Scientist: How does the starting antibody Fv sit on its target, a DUF1292 domain-containing protein from Clostridiaceae?

Target: MSEKTMKFTDDAGNKVEYAILEQKLINKTEYVAMAPVNDKSAVEIFKIAFDKNWNETLIQVESENELNMVRQVSSIKF

Starting design: VH: EVQLVESGGGLVQPGRSLRLSCTASGFSFDQYKMSWVRQAPGKGLEWVAEINIEFFGLHTEYAESVKGRFTISRDDSKSIVYLQMNSLRTEDTALYYCTRVEAEFPMRSGSPHYWMDVWGKGTTVTVSS VL: DIQMTQSPSSVSASVGDRVTITCRASQSIGSNLNWYQQKPGKAPKLLIYAASNLQSGVPSRFSGSGSGTDFTLTISSLQPEDFASYFCQQHYSPPITFGGGTKVEME

Modelled complex:
């Protein structure tokens, strides 16, 4: 199975590629654990949302309460 | 080699149906949004429809001129995207291209960027009495 | 719906000339504008994505600039293989729309 990835632009404007490690549905919100393809230990949690134009967006989860909710169902340490 | 190969075009009468197929090879098909773009003879490019990946819920969008008549779908196990075209009209006559849509997401706030980085050679649909 | 107005509709130019093509969006699209090249009988080919990023394999004589509503494609020194039609395209929101095209032809 091919590695699933997403392409991002970081804070400095660099193009970076993230591997999709795990996806979980919690209370109708899709949460995704991802890490840079070249550093799988640097796990970050995102959630899928749609903007006013109905374009998909990925929002980085920063709230510790929200992160703890994802940790309860995740098989990945973060 | 990354390839998109369209098929299923032909000559049909108005009101009839046709199904186009686009077979993808050389890349991880299930990671890419796919679209159909058409070009009437001697005319410019017109976007027709798009279908997202399963990761984003397989969401579809259509040009107003085809909404309700055309249906885009995908079979990730076969690496095929389809365009079902019902109630065809003469103004649907065109060369139909399949495209791969690449995406780049901001880590911070902002709109994602999309572009059509791979195109097939197209399949011709002619709707004429 | 976002309308894309492309100008000029055609350009007569010689090899070595600097060619500039403009594209205007009917509302702000940020940098969500792409440029494609199409030669007769061929499928379109991506040149520039996200206003200013050069696609891999595209010669550096091609460049893109602009944001918001006004965008420019520049060919710094026209080559024989650059005689073609060029299309801008917004991918900011559906319906996805293309400019009407610019034909670059030999003087």
């Amino acid at each position: 199975m091919s590695e699933k990835t997403m392409k991002f632009t970081d804070d400095a404007g660099n193009k970076v590629e993230y591997a999709i490690l795990e996806q979980k549905l919690i209370n109708k919100t899709e949460y995704v654990a991802m890490a840079p393809v070249n550093d799988k230990s640097a796990v970050e949690i995102f959630k899928i949302a749609f903007d006013k134009n109905w374009n998909e967006t990925l929002i980085q989860v920063e709230s510790e309460n929200e992160l703890n909710m994802v940790r309860q169902v995740s098989s990945i340490k973060f | 080699e990354v390839q998109l190969v369209e098929s299923g075009g032909g000559l049909v009468q108005p009101g009839r149906s046709l199904r186009l197929s686009c077979t993808a090879s050389g890349f991880s098909f299930d990671q890419y949004k796919m679209s159909w773009v058409r070009q009437a003879p001697g005319k410019g490019l017109e976007w027709v429809a798009e279908i997202n990946i399963e990761f984003f819920g397989l969401h579809t969008e259509y040009a107003e001129s085809v909404k309700g008549r055309f249906t885009i779908s995908r079979d990730d196990s076969k690496s095929i995207v389809y365009l079902q075209m019902n109630s065809l009209r003469t103004e649907d006559t065109a060369l139909y291209y399949c495209t791969r849509v690449e995406a780049e997401f901001p880590m911070r706030s902002g709109s994602p960027h999309y572009w059509m980085d791979v195109w097939g050679k197209g399949t011709t649909v002619t709707v004429s009495s | 719906d976002i309308q894309m107005t492309q100008s000029p509709s055609s350009v007569s130019a010689s090899v070595g000339d600097r060619v500039t093509i403009t594209c205007r969006a009917s509302q702000s699209i940020g940098s969500n504008l792409n440029w494609y090249q199409q030669k007769p009988g061929k499928a379109p080919k991506l040149l520039i994505y996200a206003a200013s990023n050069l696609q891999s394999g595209v010669p550096s004589r091609f460049s893109g600039s602009g944001s918001g509503t006004d965008f420019t494609l520049t060919i710094s020194s026209l080559q024989p293989e650059d005689f073609a039609s060029y299309f801008c395209q917004q991918h900011y929101s559906p319906p996805i729309t293309f400019g009407g095209g610019t034909k670059v032809e030999m003087e």

Colleague: Every structure and binding effect here is inferred by computation rather than observed. Binder residues are marked HC or LC, for heavy or light chain, and numbered sequentially along each chain.

In CDR-H3, HC Phe105 and HC Met107 pair their backbones with a target strand at Lys7 and Thr9, while their side chains lie against target Phe8. In CDR-H2, HC Phe55 and HC Phe56 cover target Met6, Ile48 and Leu58. Salt bridges reach target Lys4, Lys7, Asp11, Lys15 and Glu56, and CDR-L3 meets target Asn53 and Asn55.

Scientist: Does HC Asn52Asp/Met107Phe reduce affinity for the target?

Colleague: Yes, predicted affinity falls, so the start remains the running best. Originally, HC Asn52 hydrogen-bonds to target Glu56, and HC Met107 rests on target Phe8, Asp10 and Tyr18. The variant cannot be placed reliably. Aspartate may repel the glutamate, or the rigid ring may fit poorly.

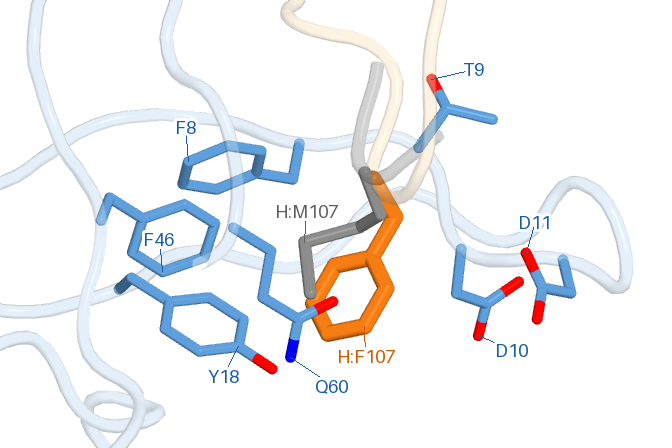
HC Met107Phe near target Phe8, Tyr18 and Phe46, with the old side chain gray, the new one orange and target residues blue. In every panel, a dashed line is a polar contact in that particular model; the text counts only contacts that most of the models share.

Scientist: Does HC Phe55Leu/Met107Leu strengthen or weaken the complex?

Colleague: It strengthens the modelled complex and becomes the running best. HC Leu55 keeps target Met6, Val32 and Ile48, gives up Ile20 and Leu58, and now meets Gln23 through a backbone hydrogen bond. HC Leu107 retains methionine's contacts and adds target Phe46. Branched leucine may suit that aromatic patch, though either mutation could be responsible.

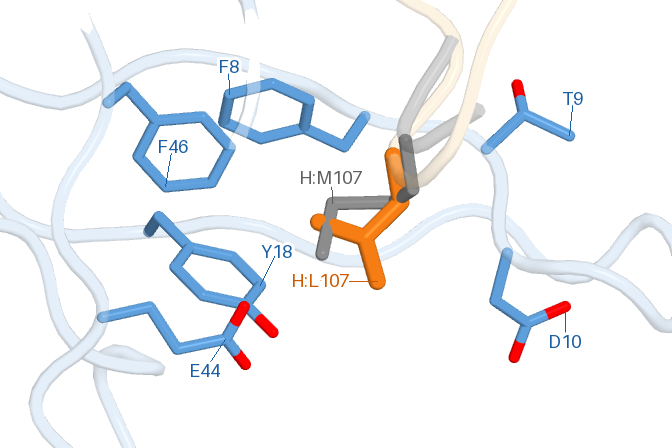
HC Met107Leu beside target Phe8, Asp10, Tyr18 and Phe46.

Scientist: Is complex formation favoured or disfavoured by HC Phe56His/Ala103Gln?

Colleague: Strongly disfavoured, the prediction says. HC Phe56 lies against target Met6, Ile48, Glu56 and Leu58, whereas HC Ala103 only grazes target Lys7. No dependable arrangement emerges for the variant. Polar histidine may suit that largely oily surface badly, but the glutamine could also contribute.

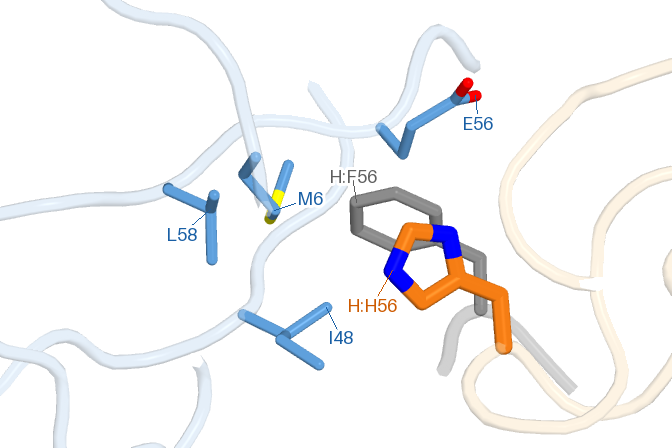
HC Phe56His, laid onto the earlier design's pose, with target Met6, Ile48, Glu56 and Leu58.

Scientist: Is HC Leu55Ser/Pro112Tyr with LC Tyr92Thr predicted to strengthen or weaken binding?

Colleague: Predicted to weaken it greatly. Beforehand, HC Leu55 covers target Met6, Val32 and Ile48, HC Pro112 skims target Glu56 and Thr57, and LC Tyr92 hydrogen-bonds to target Asn53 and Asn55. The new contacts are too uncertain to read, so lost hydrophobic packing and an altered loop shape are only possibilities.

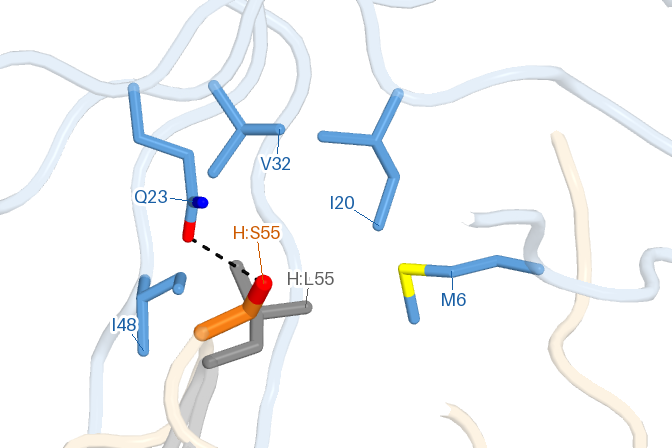
HC Leu55Ser near target Met6, Gln23, Val32 and Ile48.

Scientist: Does HC Phe105Tyr reduce affinity?

Colleague: No, predicted affinity rises, and the mutation is carried forward. The ring keeps target Met6 and Phe8, and the backbone pairing holds. Tyrosine adds packing against target Glu56 and Leu58 and a hydrogen bond to Glu56. Its hydroxyl plausibly suits the polar rim of this hydrophobic patch, although contacts also shift in CDR-H1 and at HC Leu55.

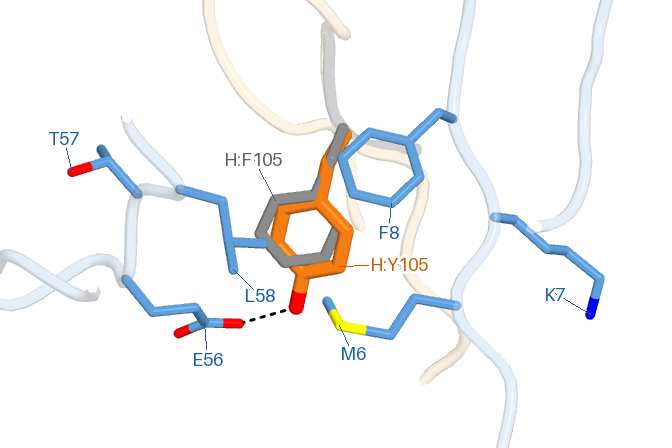
HC Phe105Tyr among target Met6, Phe8, Glu56 and Leu58.

Scientist: Does HC Arg108Ser make the complex stronger or weaker?

Colleague: Stronger, as computed, giving a new running best. Arginine's packing and salt bridge with target Asp11 give way to a serine hydrogen bond, and HC Lys33 loses its salt bridge to target Glu56. These contacts do not readily explain the gain.

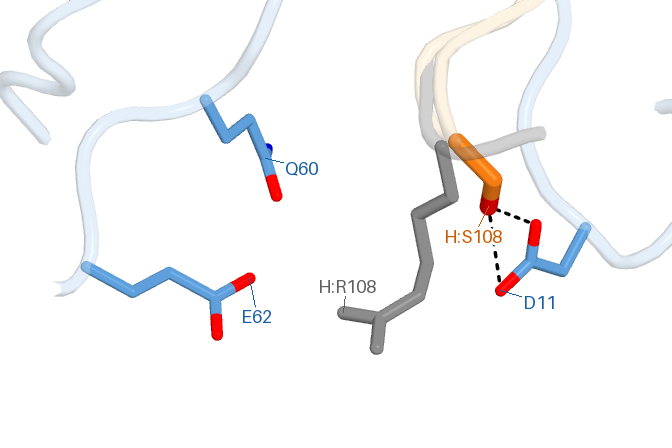
HC Arg108Ser with target Asp11, Gln60 and Glu62.

Scientist: Does HC Leu107Trp favour or disfavour complex formation?

Colleague: It is predicted to disfavour it, so leucine stays. Tryptophan meets the same target residues, Phe8, Asp10, Tyr18 and Phe46, and keeps the backbone bond to Thr9. The partners alone give no explanation, but the bulky indole may fit among them less comfortably.

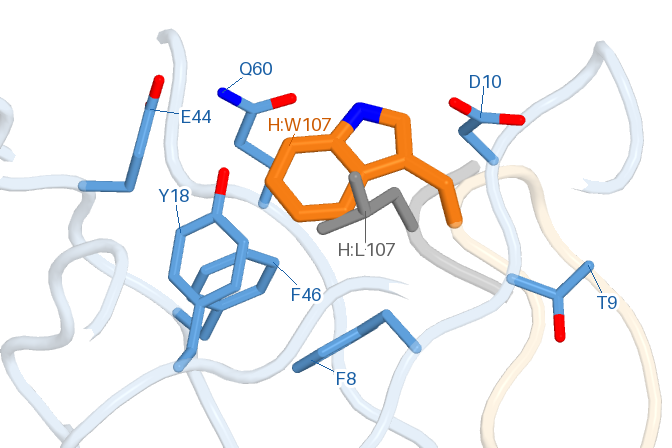
HC Leu107Trp beside target Phe8, Asp10, Tyr18 and Phe46.

Scientist: Is HC Tyr105Phe/Leu107Met with LC Ser93Thr expected to strengthen or weaken binding?

Colleague: Expected to weaken it sharply. HC Phe105 loses the hydrogen bond to target Glu56 and contact with Leu58, while HC Met107 trades target Phe46 for packing against Thr9. LC Thr93 adds a bond to the backbone of target Asn53. The reversions seem the likelier cause given earlier trials, but this one cannot separate the mutations.

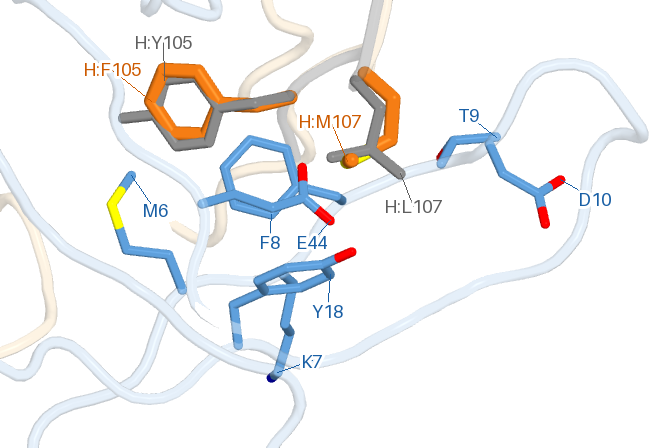
HC Tyr105Phe/Leu107Met along target Met6, Phe8, Thr9 and Tyr18.

Scientist: Does HC His59Val/Tyr114Arg lower affinity?

Colleague: Yes, computed affinity decreases. HC His59 leans on target Trp54, whereas valine meets target Phe50, which HC Phe56 stops touching. HC Arg114 hydrogen-bonds to target Asn55 and forms a salt bridge with Glu56, but lacks tyrosine's packing against them. Losing either ring may cost more than the new contacts return.

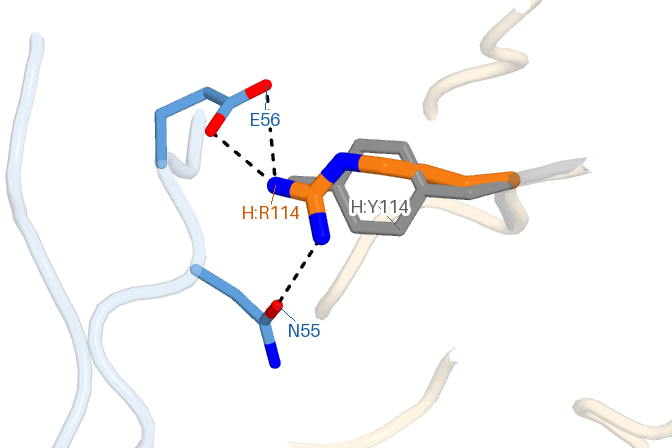
HC Tyr114Arg beside target Asn55 and Glu56.

Scientist: Does HC Asn52Arg strengthen or weaken the complex?

Colleague: It weakens the predicted complex considerably. Asparagine simply hydrogen-bonds to target Glu56. Arginine forms a salt bridge there, lies against target Phe50 and bonds to the backbone of Trp54. Meanwhile HC Phe56 loses target Phe50, and HC His59 loses target Trp54, suggesting that the long side chain displaces its neighbours' useful packing.

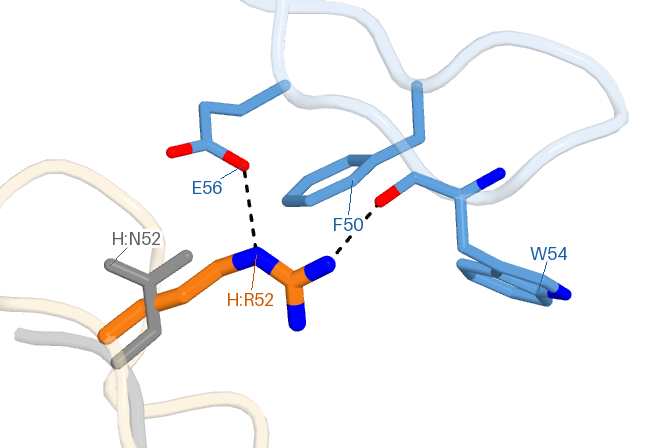
HC Asn52Arg among target Phe50, Trp54 and Glu56.

Scientist: Is complex formation favoured or disfavoured by HC Ser111Lys?

Colleague: Heavily disfavoured in the model. Serine hardly reaches target Asp51, while lysine forms a salt bridge with it. Elsewhere, HC Glu104 gains packing against target Thr9 and HC Tyr114 loses it against target Asn55. Those changes leave so large a drop unexplained.

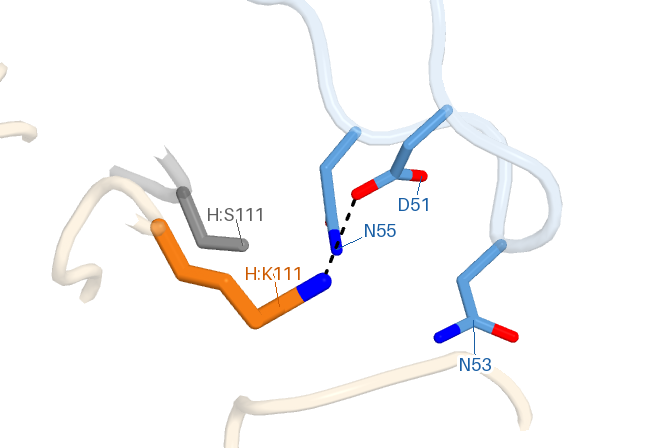
HC Ser111Lys near target Asp51, Asn53 and Asn55.

Scientist: Is HC Glu104Asp/Ser108Ile with LC Tyr92Asp predicted to strengthen or weaken binding?

Colleague: Predicted to weaken it greatly. The shorter HC Asp104 keeps the hydrogen bond to target Thr9 but loses the salt bridge to Lys15. HC Ile108 lacks serine's bond to target Asp11, and LC Asp92 gains one to target Asn53. Contacts also shift in CDR-H1 and CDR-H2, so no single cause stands out.

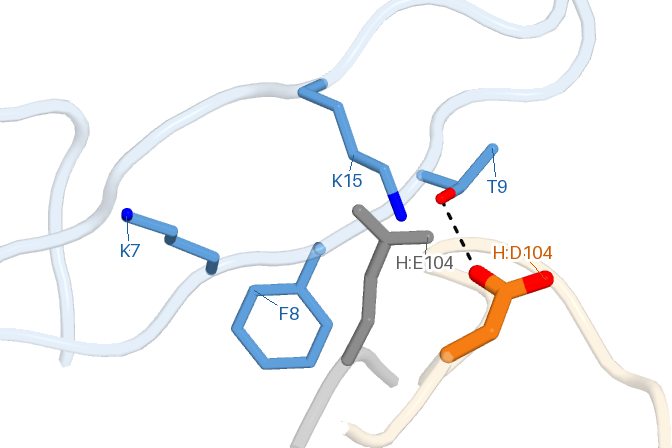
HC Glu104Asp with target Lys7, Phe8, Thr9 and Lys15.

Scientist: Does HC Glu104Ile/Pro106Ala with LC Ser93Ala reduce affinity?

Colleague: No, predicted affinity increases, and this becomes the running best. HC Ile104 exchanges glutamate's polar bonds for packing against target Lys7, Phe8 and Lys15, plausibly using the lysines' hydrocarbon stems. HC Ala106, like proline, only brushes target Phe8 and Thr9, and LC Ala93 stays against target Asn53.

Elsewhere, HC Gly110 gains a backbone pairing with target Leu58, LC Tyr49 hydrogen-bonds to target Lys15, and HC Ser108 loses its bond to target Asp11. The credit belongs to the mutations as a set.

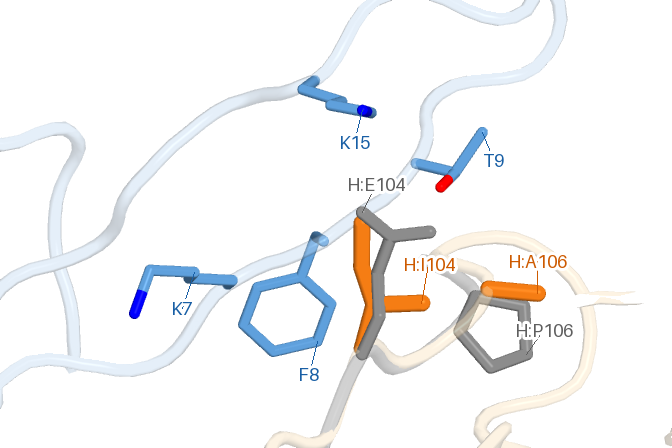
HC Glu104Ile/Pro106Ala with target Lys7, Phe8, Thr9 and Lys15.

Scientist: Does HC Ser108Arg strengthen or weaken this complex?

Colleague: It does neither appreciably in the prediction, so serine stays. Serine now scarcely meets target Asp11, and arginine rests against it without the earlier salt bridge. Serine's previous advantage apparently depends on the surrounding sequence.

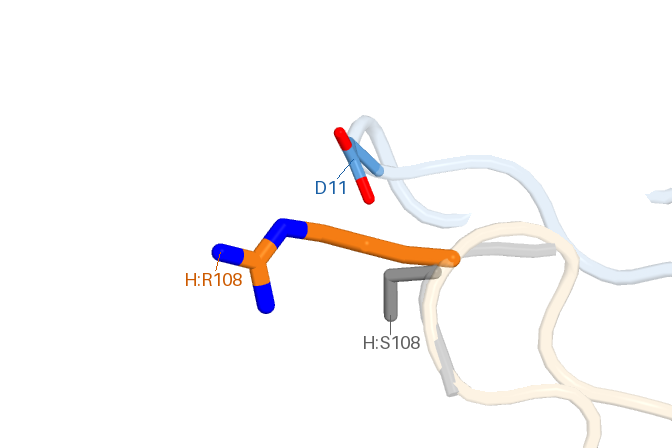
HC Ser108Arg beside target Asp11.

Scientist: Is complex formation favoured or disfavoured by HC Tyr114Phe?

Colleague: Neither; predicted formation is about the same, and tyrosine is retained. Phenylalanine loses the hydrogen bond to target Glu56 but still lies against Asn55 and Glu56. That suggests the ring matters more here than the hydroxyl.

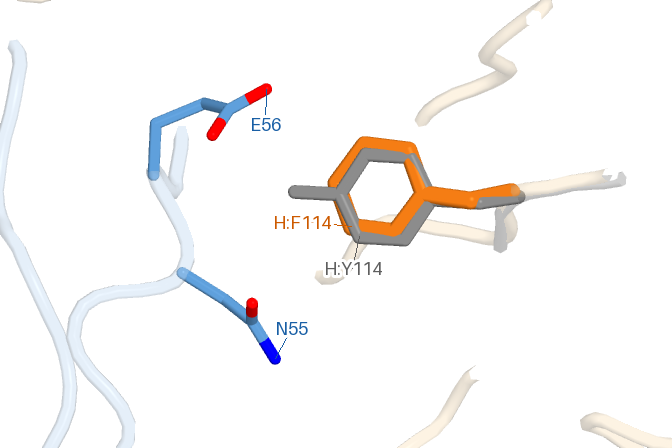
HC Tyr114Phe beside target Asn55 and Glu56.

Scientist: Is HC His59Leu/Gly110Leu with LC Pro94Ser predicted to strengthen or weaken binding?

Colleague: Predicted to weaken it severely. HC Leu110 touches target Phe46, Leu58 and Ile59 but forfeits glycine's backbone pairing with Leu58. HC Leu59 trades target Trp54 for Phe50, which HC Phe56 loses, and LC Ser94, like proline, only skims target Asn53. HC Tyr105 also loses its bond to target Glu56 and packing against Leu58. Added bulk may disturb CDR-H3, though no mutation is isolated.

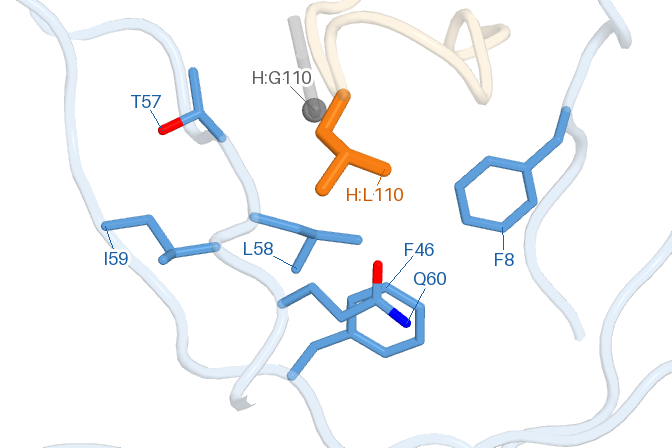
HC Gly110Leu near target Phe46, Leu58 and Ile59.

Scientist: Which design is best overall?

Colleague: The one carrying HC Phe55Leu/Glu104Ile/Phe105Tyr/Pro106Ala/Met107Leu/Arg108Ser and LC Ser93Ala. Its interface is confidently modelled, and its predicted binding is far better than the start's.

Final design: VH: EVQLVESGGGLVQPGRSLRLSCTASGFSFDQYKMSWVRQAPGKGLEWVAEINIELFGLHTEYAESVKGRFTISRDDSKSIVYLQMNSLRTEDTALYYCTRVEAIYALSSGSPHYWMDVWGKGTTVTVSS VL: DIQMTQSPSSVSASVGDRVTITCRASQSIGSNLNWYQQKPGKAPKLLIYAASNLQSGVPSRFSGSGSGTDFTLTISSLQPEDFASYFCQQHYAPPITFGGGTKVEME

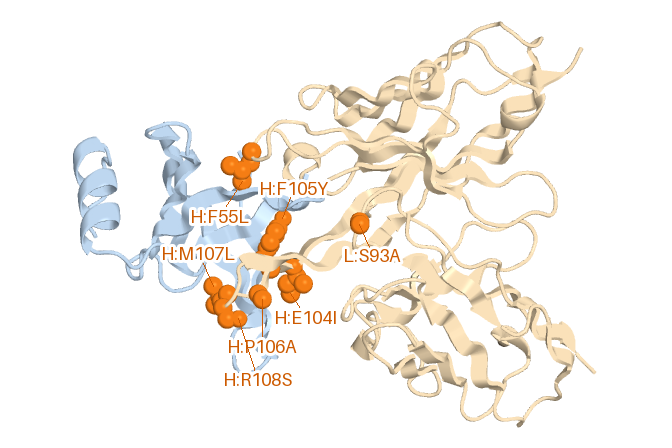
The whole final complex, with the target pale blue, the binder pale orange and side chains that differ from the start as orange spheres.

Scientist: What does this target want from a binder?

Colleague: The predictions favour a CDR-H3 that pairs its backbone with target Lys7, Thr9 and Leu58 while covering the hydrophobic surface around Phe8. Tyrosine suits HC 105, combining ring packing with a bond to target Glu56, and medium-sized leucine suits HC 107. Either tyrosine or phenylalanine serves at HC 114, and serine does at least as well as arginine at HC 108. Compact, neutral HC Asn52 fits beside target Glu56, while HC Asp30 and HC Glu102, neither varied here, supply salt bridges to target Lys4 and Lys7.

On the less direct evidence of combined mutations, the predictions also favour aliphatic side chains at HC 55 and HC 104, phenylalanine at HC 56, histidine at HC 59 and glycine at HC 110. They argue against tryptophan at HC 107 and long, positive side chains at HC 52 or HC 111, where predicted binding falls sharply despite a new salt bridge.